# A nanobody against an Opalozoa ribosomal protein, mutation by mutation

The starting design is a nanobody that meets its target, a ribosomal protein from Opalozoa, with its CDR loops and part of its framework. Structures and outcomes here are computed, not measured: each ranking comes from assessing a predicted interface.

Target sequence: MSVKVNSETLSKALDNILDYSAGKEIEMDGETLKGKKRGFVETVELQVTLKQIDPAKDKRFAGSFQLPNPTRAKINVCVFVNDKHEQLCKKENIPCMNVDEITAINKNKKVIRKLCKKYDAFLASDTLIKKLPRLIGPGLNRAGKFPSVITNSEDPAEKVKGILHTVKFQMKKVLCLSVPVGHVELTKDQLKSNIVLSINFLVSLLKKKWQNIKVVYIKSTMGPVQQIYF

Starting nanobody: QVQLVESGGGVVQAGGSLRLSCAASGSDLSSAIMAWYRQAPGNVRRLVAAIVGSTGYTNYEDSVRGRFTISRDNAENTVSLQMNSLKPEDTAIYYCNVLFVDPRTKYYESSWGQGTQVTVSS

The two are predicted to dock like this:
């Protein structure tokens, strides 16, 4: 089965993304655009529009895949910990909250909102995951940040590193997906690998494969979109 | 055109091991992405593990991480999947996949093998 992305189209799109983020001029649609170098490392996002799916009736898909290169430059993670995981997190200086600290939140919406602003992702010990809705209320889930599970045998430090390389596709009510697949300090070849693997993985989750893909774009955080599938 | 031949499937007891092999021919695949997928009866084909030929980077589905190892022999143009600590839920047809750039069309291409059955009895 063909991966319906032309390698020269992807290569040009990435040249534009990387040049724009470096402050260089790029040519798009007969116009010259002046890039702008940012004070932060921009994420490269993959945006996919689906077709021939009814989000109200069709079964929703979800899947995660670890990419060969990081999906973004930095991720702030907080771990809700049992005693074992607490010891491991403190040893590695990983932000964590034990049961007493979680209980002290007392479902305060203001505190939950601050946690969501401070951290990009959350992890939780498997012994705590079922208790979390009662202890902290719905706020993390409503923000799309409900914790992922760490089993008792897993190392929090390794799990945090794994999150940085993970792309997650989850079908929601709308047919547009946007996921991080890298950052502008990666090489062009590293970005190609992440992007192509991400698309191939997404297509594997779809019932009609490429027939469910309407259009694919890539872009840096602040840059113009580059279409790679028409 | 790339052709893939899988081998190494069979019947094994739970806790046992198997090694799958996939030989690729028909193109230079040194920079290709090679992968193993599996399909249980009544389910969709799902990615199990991938290896990026240009960097050697490997990646695994969560349920197999730590038990399965994907590897590649560039000289023989083969990809292997070492499966340890097998469980009944690993029972499936395993497919080899190669993702590469077709030198004529310049599109990314995905080629599949015919599959090899793995059955894990309890």
């Amino acid at each position: 089965m063909s991966v319906k992305v032309n390698s020269e189209t992807l290569s040009k799109a990435l040249d534009n993304i990387l040049d724009y983020s470096a402050g260089k001029e790029i040519e798009m649609d007969g116009e010259t655009l002046k890039g702008k170098k940012r004070g932060f490392v921009e994420t490269v996002e993959l945006q996919v529009t689906l077709k021939q799916i009814d989000p109200a009736k069709d079964k929703r898909f979800a899947g995660s895949f670890q990419l060969p290169n990081p999906t973004r430059a930095k991720i702030n993670v907080c771990v809700f910990v049992n005693d074992k995981h607490e010891q491991l997190c403190k040893k590695e200086n990983i932000p964590c909250m034990n049961v007493d600290e979680i209980t002290a939140i007392n479902k305060n919406k203001k505190v939950i909102r601050k946690l969501c602003k401070k951290y990009d992702a959350f992890l939780a010990s498997d012994t705590l995951i079922k208790k979390l809705p009662r202890l902290i209320g719905p706020g993390l889930n409503r923000a799309g940040k409900f914790p992922s599970v760490i089993t008792n045998s897993e190392d929090p430090a390794e799990k945090v590193k794994g999150i940085l390389h993970t792309v997650k596709f989850q079908m929601k009510k709308v047919l547009c997906l946007s996921v991080p697949v890298g950052h502008v300090e990666l090489t062009k070849d590293q970005l190609k690998s992440n992007i192509v693997l991400s698309i191939n993985f997404l297509v594997s989750l779809l019932k009609k494969k490429w027939q469910n893909i309407k259009v694919v774009y890539i872009k840096s955080t602040m840059g113009p979109v580059q279409q790679i599938y028409f | 055109q790339v052709q893939l031949v899988e081998s190494g499937g069979g019947v094994v007891q739970a806790g046992g091991s198997l090694r799958l092999s996939c030989a690729a021919s028909g193109s230079d695949l040194s920079s290709a992405i090679m992968a193993w997928y599996r399909q249980a009866p009544g389910n969709v084909r799902r990615l199990v593990a991938a290896i990026v030929g240009s960097t050697g980077y490997t990646n695994y589905e969560d349920s197999v991480r730590g038990r399965f190892t994907i590897s590649r022999d560039n000289a023989e143009n083969t990809v292997s999947l070492q499966m340890n600590s097998l469980k009944p839920e690993d029972t499936a047809i395993y497919y080899c996949n190669v993702l590469f750039v077709d030198p004529r069309t310049k599109y990314y291409e995905s080629s599949w093998g015919q599959g090899t059955q793995v059955t894990v009895s309890s």

Numbering is sequential along each chain, not by an antibody scheme. CDR3 runs alongside the target's N-terminus, where binder Lys106, Tyr108 and Ser110 form main-chain hydrogen bonds. Binder Ile33, Tyr37 and Leu99 lie against the target helix carrying Val196, Leu197 and Asn200, while CDR2 covers target Phe65 to Pro68. This is the first template, and any mutant that outranks the template replaces it.

## 1. Ile33Leu/Tyr107Val

Binder Ile33 rests on target Leu197, and Tyr107 lies along target Lys4, Val5 and Asn6. The mutant ranks about level, so the template stays. Leu33 still reaches Leu197, while Val107 keeps only Lys4, suggesting that the ring's wider coverage adds little.

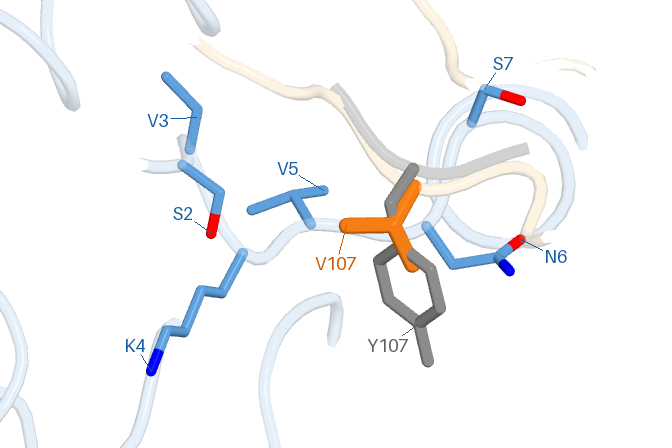
Tyr107Val beside target Ser2 to Ser7, with the old side chain gray, the new one orange and target residues blue. Each close-up shows one of several predicted models, with close polar atoms joined by dashes; the text goes by what most predictions agree on, which may be fewer bonds.

## 2. Lys106Ser/Tyr107Ser

Lys106 bonds to target Ser7 through its backbone and leans on target Glu8, with Tyr107 covering the preceding stretch. Predicted affinity is lower, and the pair is dropped. The mutant cannot be placed reliably on the target, so neither serine can be singled out.

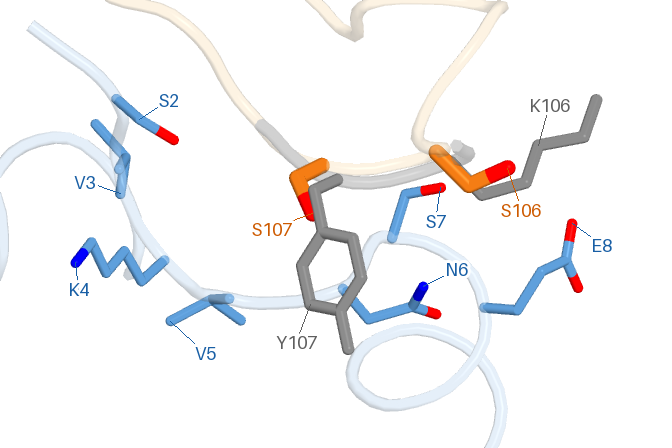
Lys106Ser/Tyr107Ser along target Ser2 to Glu8.

## 3. Tyr57Trp/Tyr108Asn

Tyr57 touches target Leu67 and Pro68 and hydrogen-bonds to the Leu67 backbone. Tyr108 nestles among target Val3, Val5, Ser7, Leu10 and Val196. This mutant ranks far lower, and its binding mode is uncertain. A small polar asparagine probably suits that largely hydrophobic pocket poorly, though the tryptophan may contribute.

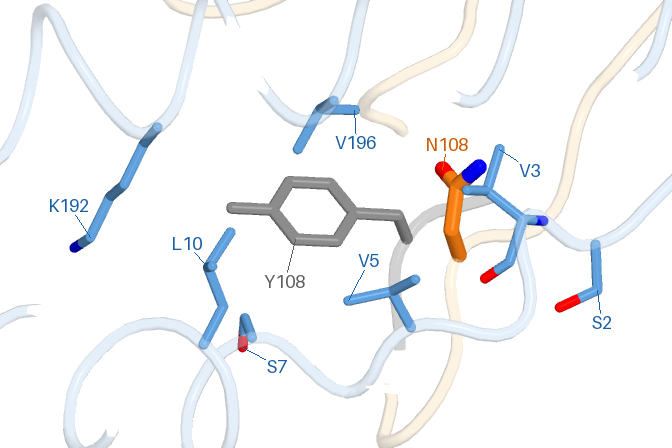
Tyr108Asn laid onto the template's pose, near target Val3, Val5, Leu10 and Val196.

## 4. Tyr108Ala

Here the only mutation removes the Tyr108 ring from that same pocket. Predicted affinity is far lower, and no dependable pose emerges. Alanine could still make the main-chain bonds to target Val3 and Val5, so the side chain itself appears to anchor CDR3.

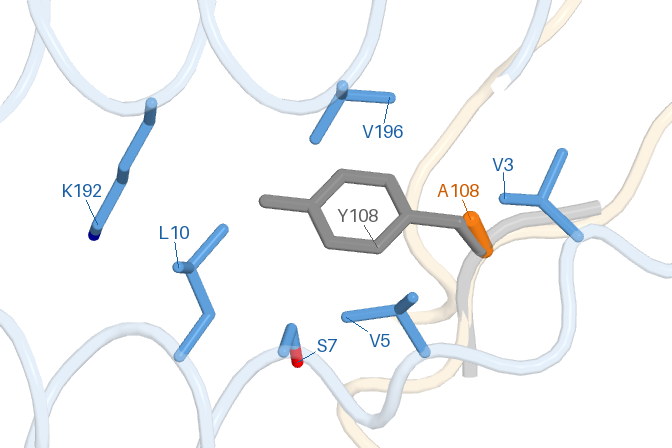
Tyr108Ala laid onto the template's pose, among target Val3, Val5, Leu10 and Val196.

## 5. Leu99Ser/Tyr108His

Leu99 contacts target Val3, Val196 and Asn200, sharing both valines with Tyr108. The pair ranks far below the template and leaves the complex poorly defined. Histidine keeps a ring, but both replacements are smaller and more polar, which probably thins one continuous hydrophobic patch.

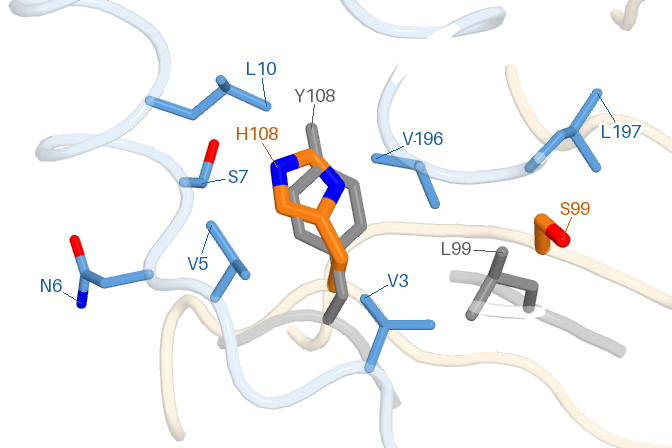
Leu99Ser/Tyr108His with target Val3, Val5, Leu10, Val196 and Leu197.

## 6. Tyr57Lys/Asn59Trp

In CDR2, Tyr57 sits over target Leu67 and Pro68, while Asn59 touches target Phe65 and bonds to the Gln66 backbone. The mutant ranks higher and becomes the template.

Lys57 now bonds to the Pro68 backbone, and Trp59 spreads across Gln66, Leu67 and Pro68, hydrogen-bonding to Gln66. Binder Asp62 also gains a salt bridge to target Lys159. The broad indole and the new ion pair could both help, but the two mutations' contributions cannot be separated.

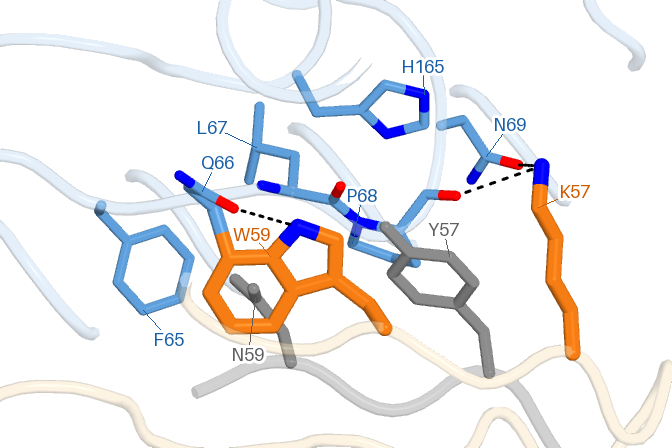
Tyr57Lys/Asn59Trp beside target Phe65 to Asn69 and His165.

## 7. Lys57Asp/Leu99Tyr

Lys57 holds the target's Pro68 backbone, and Leu99 in this template lies on target Val196 and Leu197. Predicted affinity falls a long way.

Asp57 bonds to target Gln190 instead, and Tyr99 adds contact with target Val3 and a hydrogen bond to Asn200. Other bonds appear too, but binder Leu47 leaves target Phe65 and the Asp62 salt bridge breaks. Aspartate cannot donate to a backbone carbonyl, and tyrosine needs more room, so either may shift the binder unfavorably.

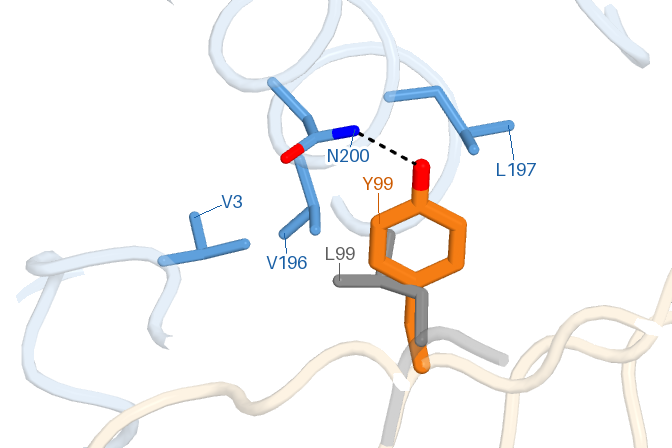
Leu99Tyr against target Val3, Val196, Leu197 and Asn200.

## 8. Tyr107Ser

Tyr107, still stretched along target Lys4, Val5 and Asn6, now changes alone. Predicted affinity is higher, and the serine joins Lys57 and Trp59 in the template.

Ser107 retains only the Lys4 contact. Binder Asn97 gains a bond to target Asn200, and Asp62 trades its salt bridge for a backbone bond to target Gln66. A smaller residue may let the interface settle differently. In hindsight, Lys106Ser looks the likelier liability in mutant 2, although that template differs.

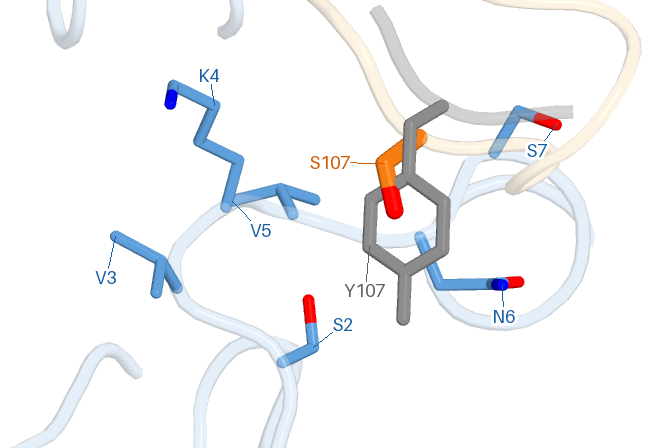
Tyr107Ser alongside target Ser2 to Ser7.

## 9. Ile33Gln/Lys106His

Ile33 sits against target Ser193 and Leu197, and Lys106 holds target Ser7 through its main chain. The result ranks far lower.

His106 preserves those backbone bonds, whereas Gln33 bonds to Ser193 and gives up Leu197. Binder Val44 also loses target Leu205. Exchanging hydrophobic contact for a polar one at 33 is a plausible cause, but the histidine is not cleared.

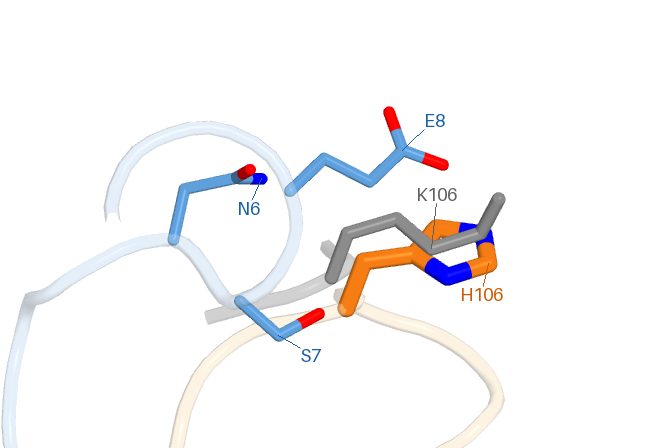
Lys106His next to target Asn6, Ser7 and Glu8.

## 10. Val101Glu

Val101 rests against target Ser7. With glutamate there, the design ranks lower, and the template is unchanged. Glu101 keeps the contact and adds a hydrogen bond to Ser7, so the contacts do not explain the loss. Partly desolvating a charge is one possible cost.

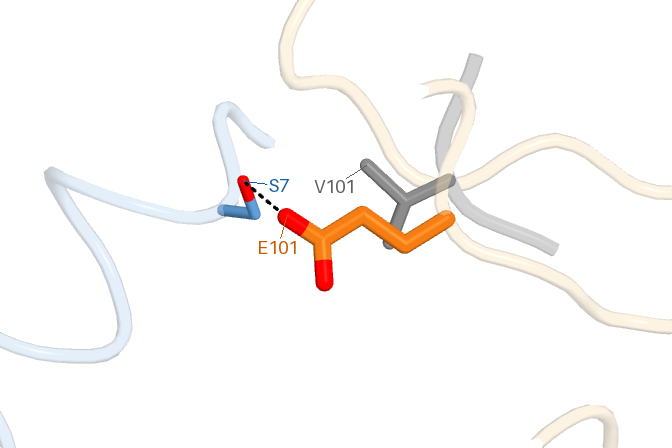
Val101Glu at target Ser7.

## 11. Val101Leu

The same valine beside target Ser7 becomes a longer hydrophobic residue. Predicted affinity is far lower. Leu101 still touches Ser7, while hydrogen bonds rearrange around target Gln66 and Pro68. Nothing there clearly accounts for so large a drop, though this position may be sensitive to shape.

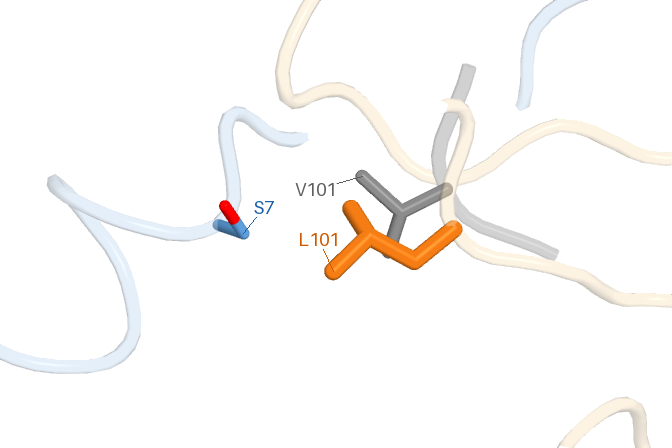
Val101Leu at target Ser7.

## 12. Thr105Val

Thr105 only grazes target Asn6, and valine swaps its hydroxyl for a methyl. The mutant ranks far lower, with no trustworthy placement on the target. Such a faint contact cannot readily explain this. The hydroxyl may instead support the conformation of CDR3.

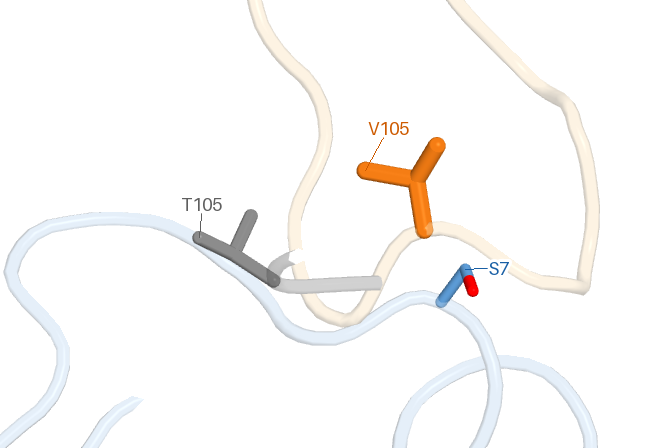
Thr105Val laid onto the template's pose, near target Ser7.

## 13. Trp59Gly/Val101Glu

Trp59 covers target Gln66 to Pro68 and bonds to the Leu67 backbone, while Val101 touches target Ser7. This pair ranks far higher, and both mutations are carried forward.

Gly59 merely brushes the target, and Glu101 again bonds to Ser7. The framework gains contacts: binder Tyr37 and the Arg45 backbone engage target Ser204, and Arg46 bonds to the backbone of target Ala62. Since Val101Glu alone ranks lower on the same template, Trp59Gly makes the difference, at least with Glu101 present. Removing the indole probably lets the framework sit closer.

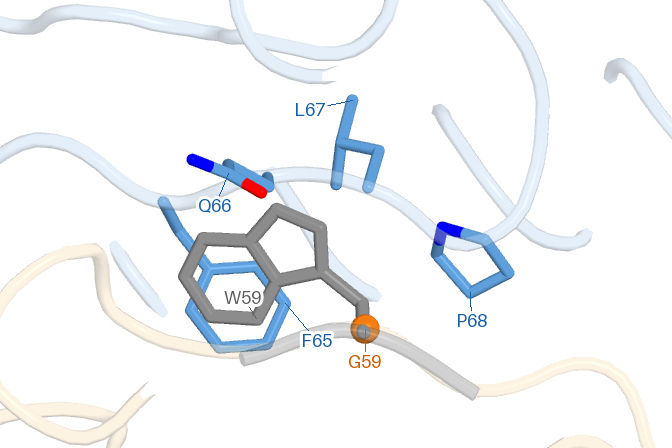
Trp59Gly beside target Phe65 to Pro68, with the old binder laid onto the new pose.

## 14. Ser107Trp

Ser107 now makes only glancing contact with target Ser2, Val5, Asn6 and Ser7. Predicted affinity is essentially unchanged, so serine stays. Trp107 lies along target Lys4, Val5 and Asn6 much as the original tyrosine does, again suggesting that covering this surface earns little.

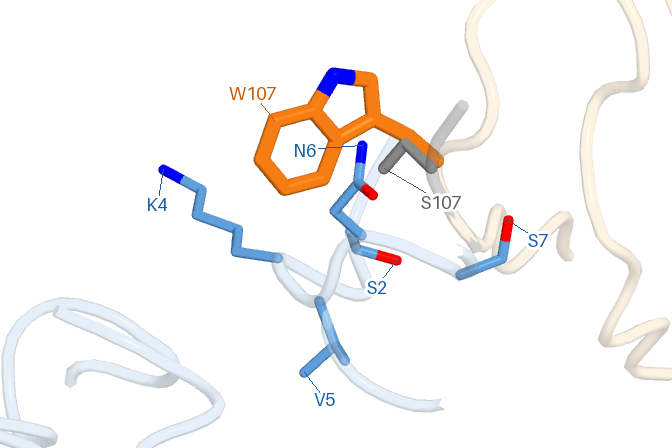
Ser107Trp with target Ser2 and Lys4 to Ser7.

## What the predictions favor

The best design is mutant 13, which carries Tyr57Lys/Asn59Gly/Val101Glu/Tyr107Ser relative to the start and has far higher predicted affinity.

Final nanobody: QVQLVESGGGVVQAGGSLRLSCAASGSDLSSAIMAWYRQAPGNVRRLVAAIVGSTGKTGYEDSVRGRFTISRDNAENTVSLQMNSLKPEDTAIYYCNVLFEDPRTKSYESSWGQGTQVTVSS

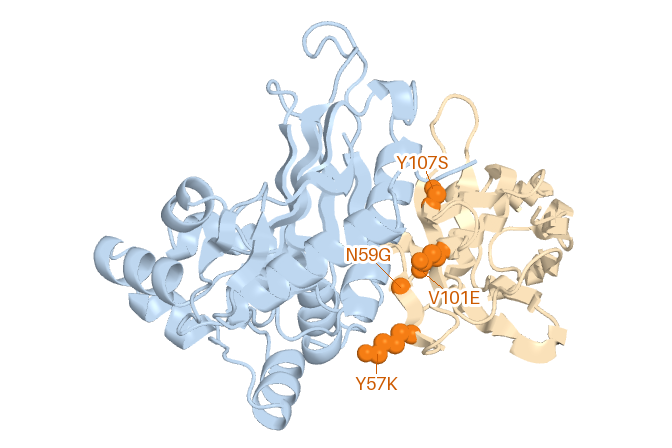
The final complex, with the target pale blue, the binder pale orange and the side chains that differ from the start as orange spheres.

The predictions favor a CDR3 whose backbone, at 106, 108 and 110, pairs with the target's N-terminus, while Tyr108 fills the pocket formed by target Val3, Leu10 and Val196. Aliphatic side chains at binder 33, 47 and 99 cover the helix around target Leu197, and binder Tyr37, Asn97 and Ser110 supply hydrogen bonds to target Asn200. Thr105 is worth keeping, as is Lys106, which ends up in a salt bridge with target Glu8.

Near target Phe65 to Pro68, the favored combination is lysine at 57 and glycine at 59, with framework Tyr60, Asp62 and Arg65 bonding to target Gln66. Glutamate at 101 is favored only in company with Gly59, and serine suffices at 107.

The predictions argue against shrinking Tyr108, leucine at 101 and valine at 105. Less directly, because these come from paired mutations, they discourage polar replacements at 33 and 99 and aspartate at 57. Added bulk or an extra hydrogen bond does not by itself raise predicted affinity for this target.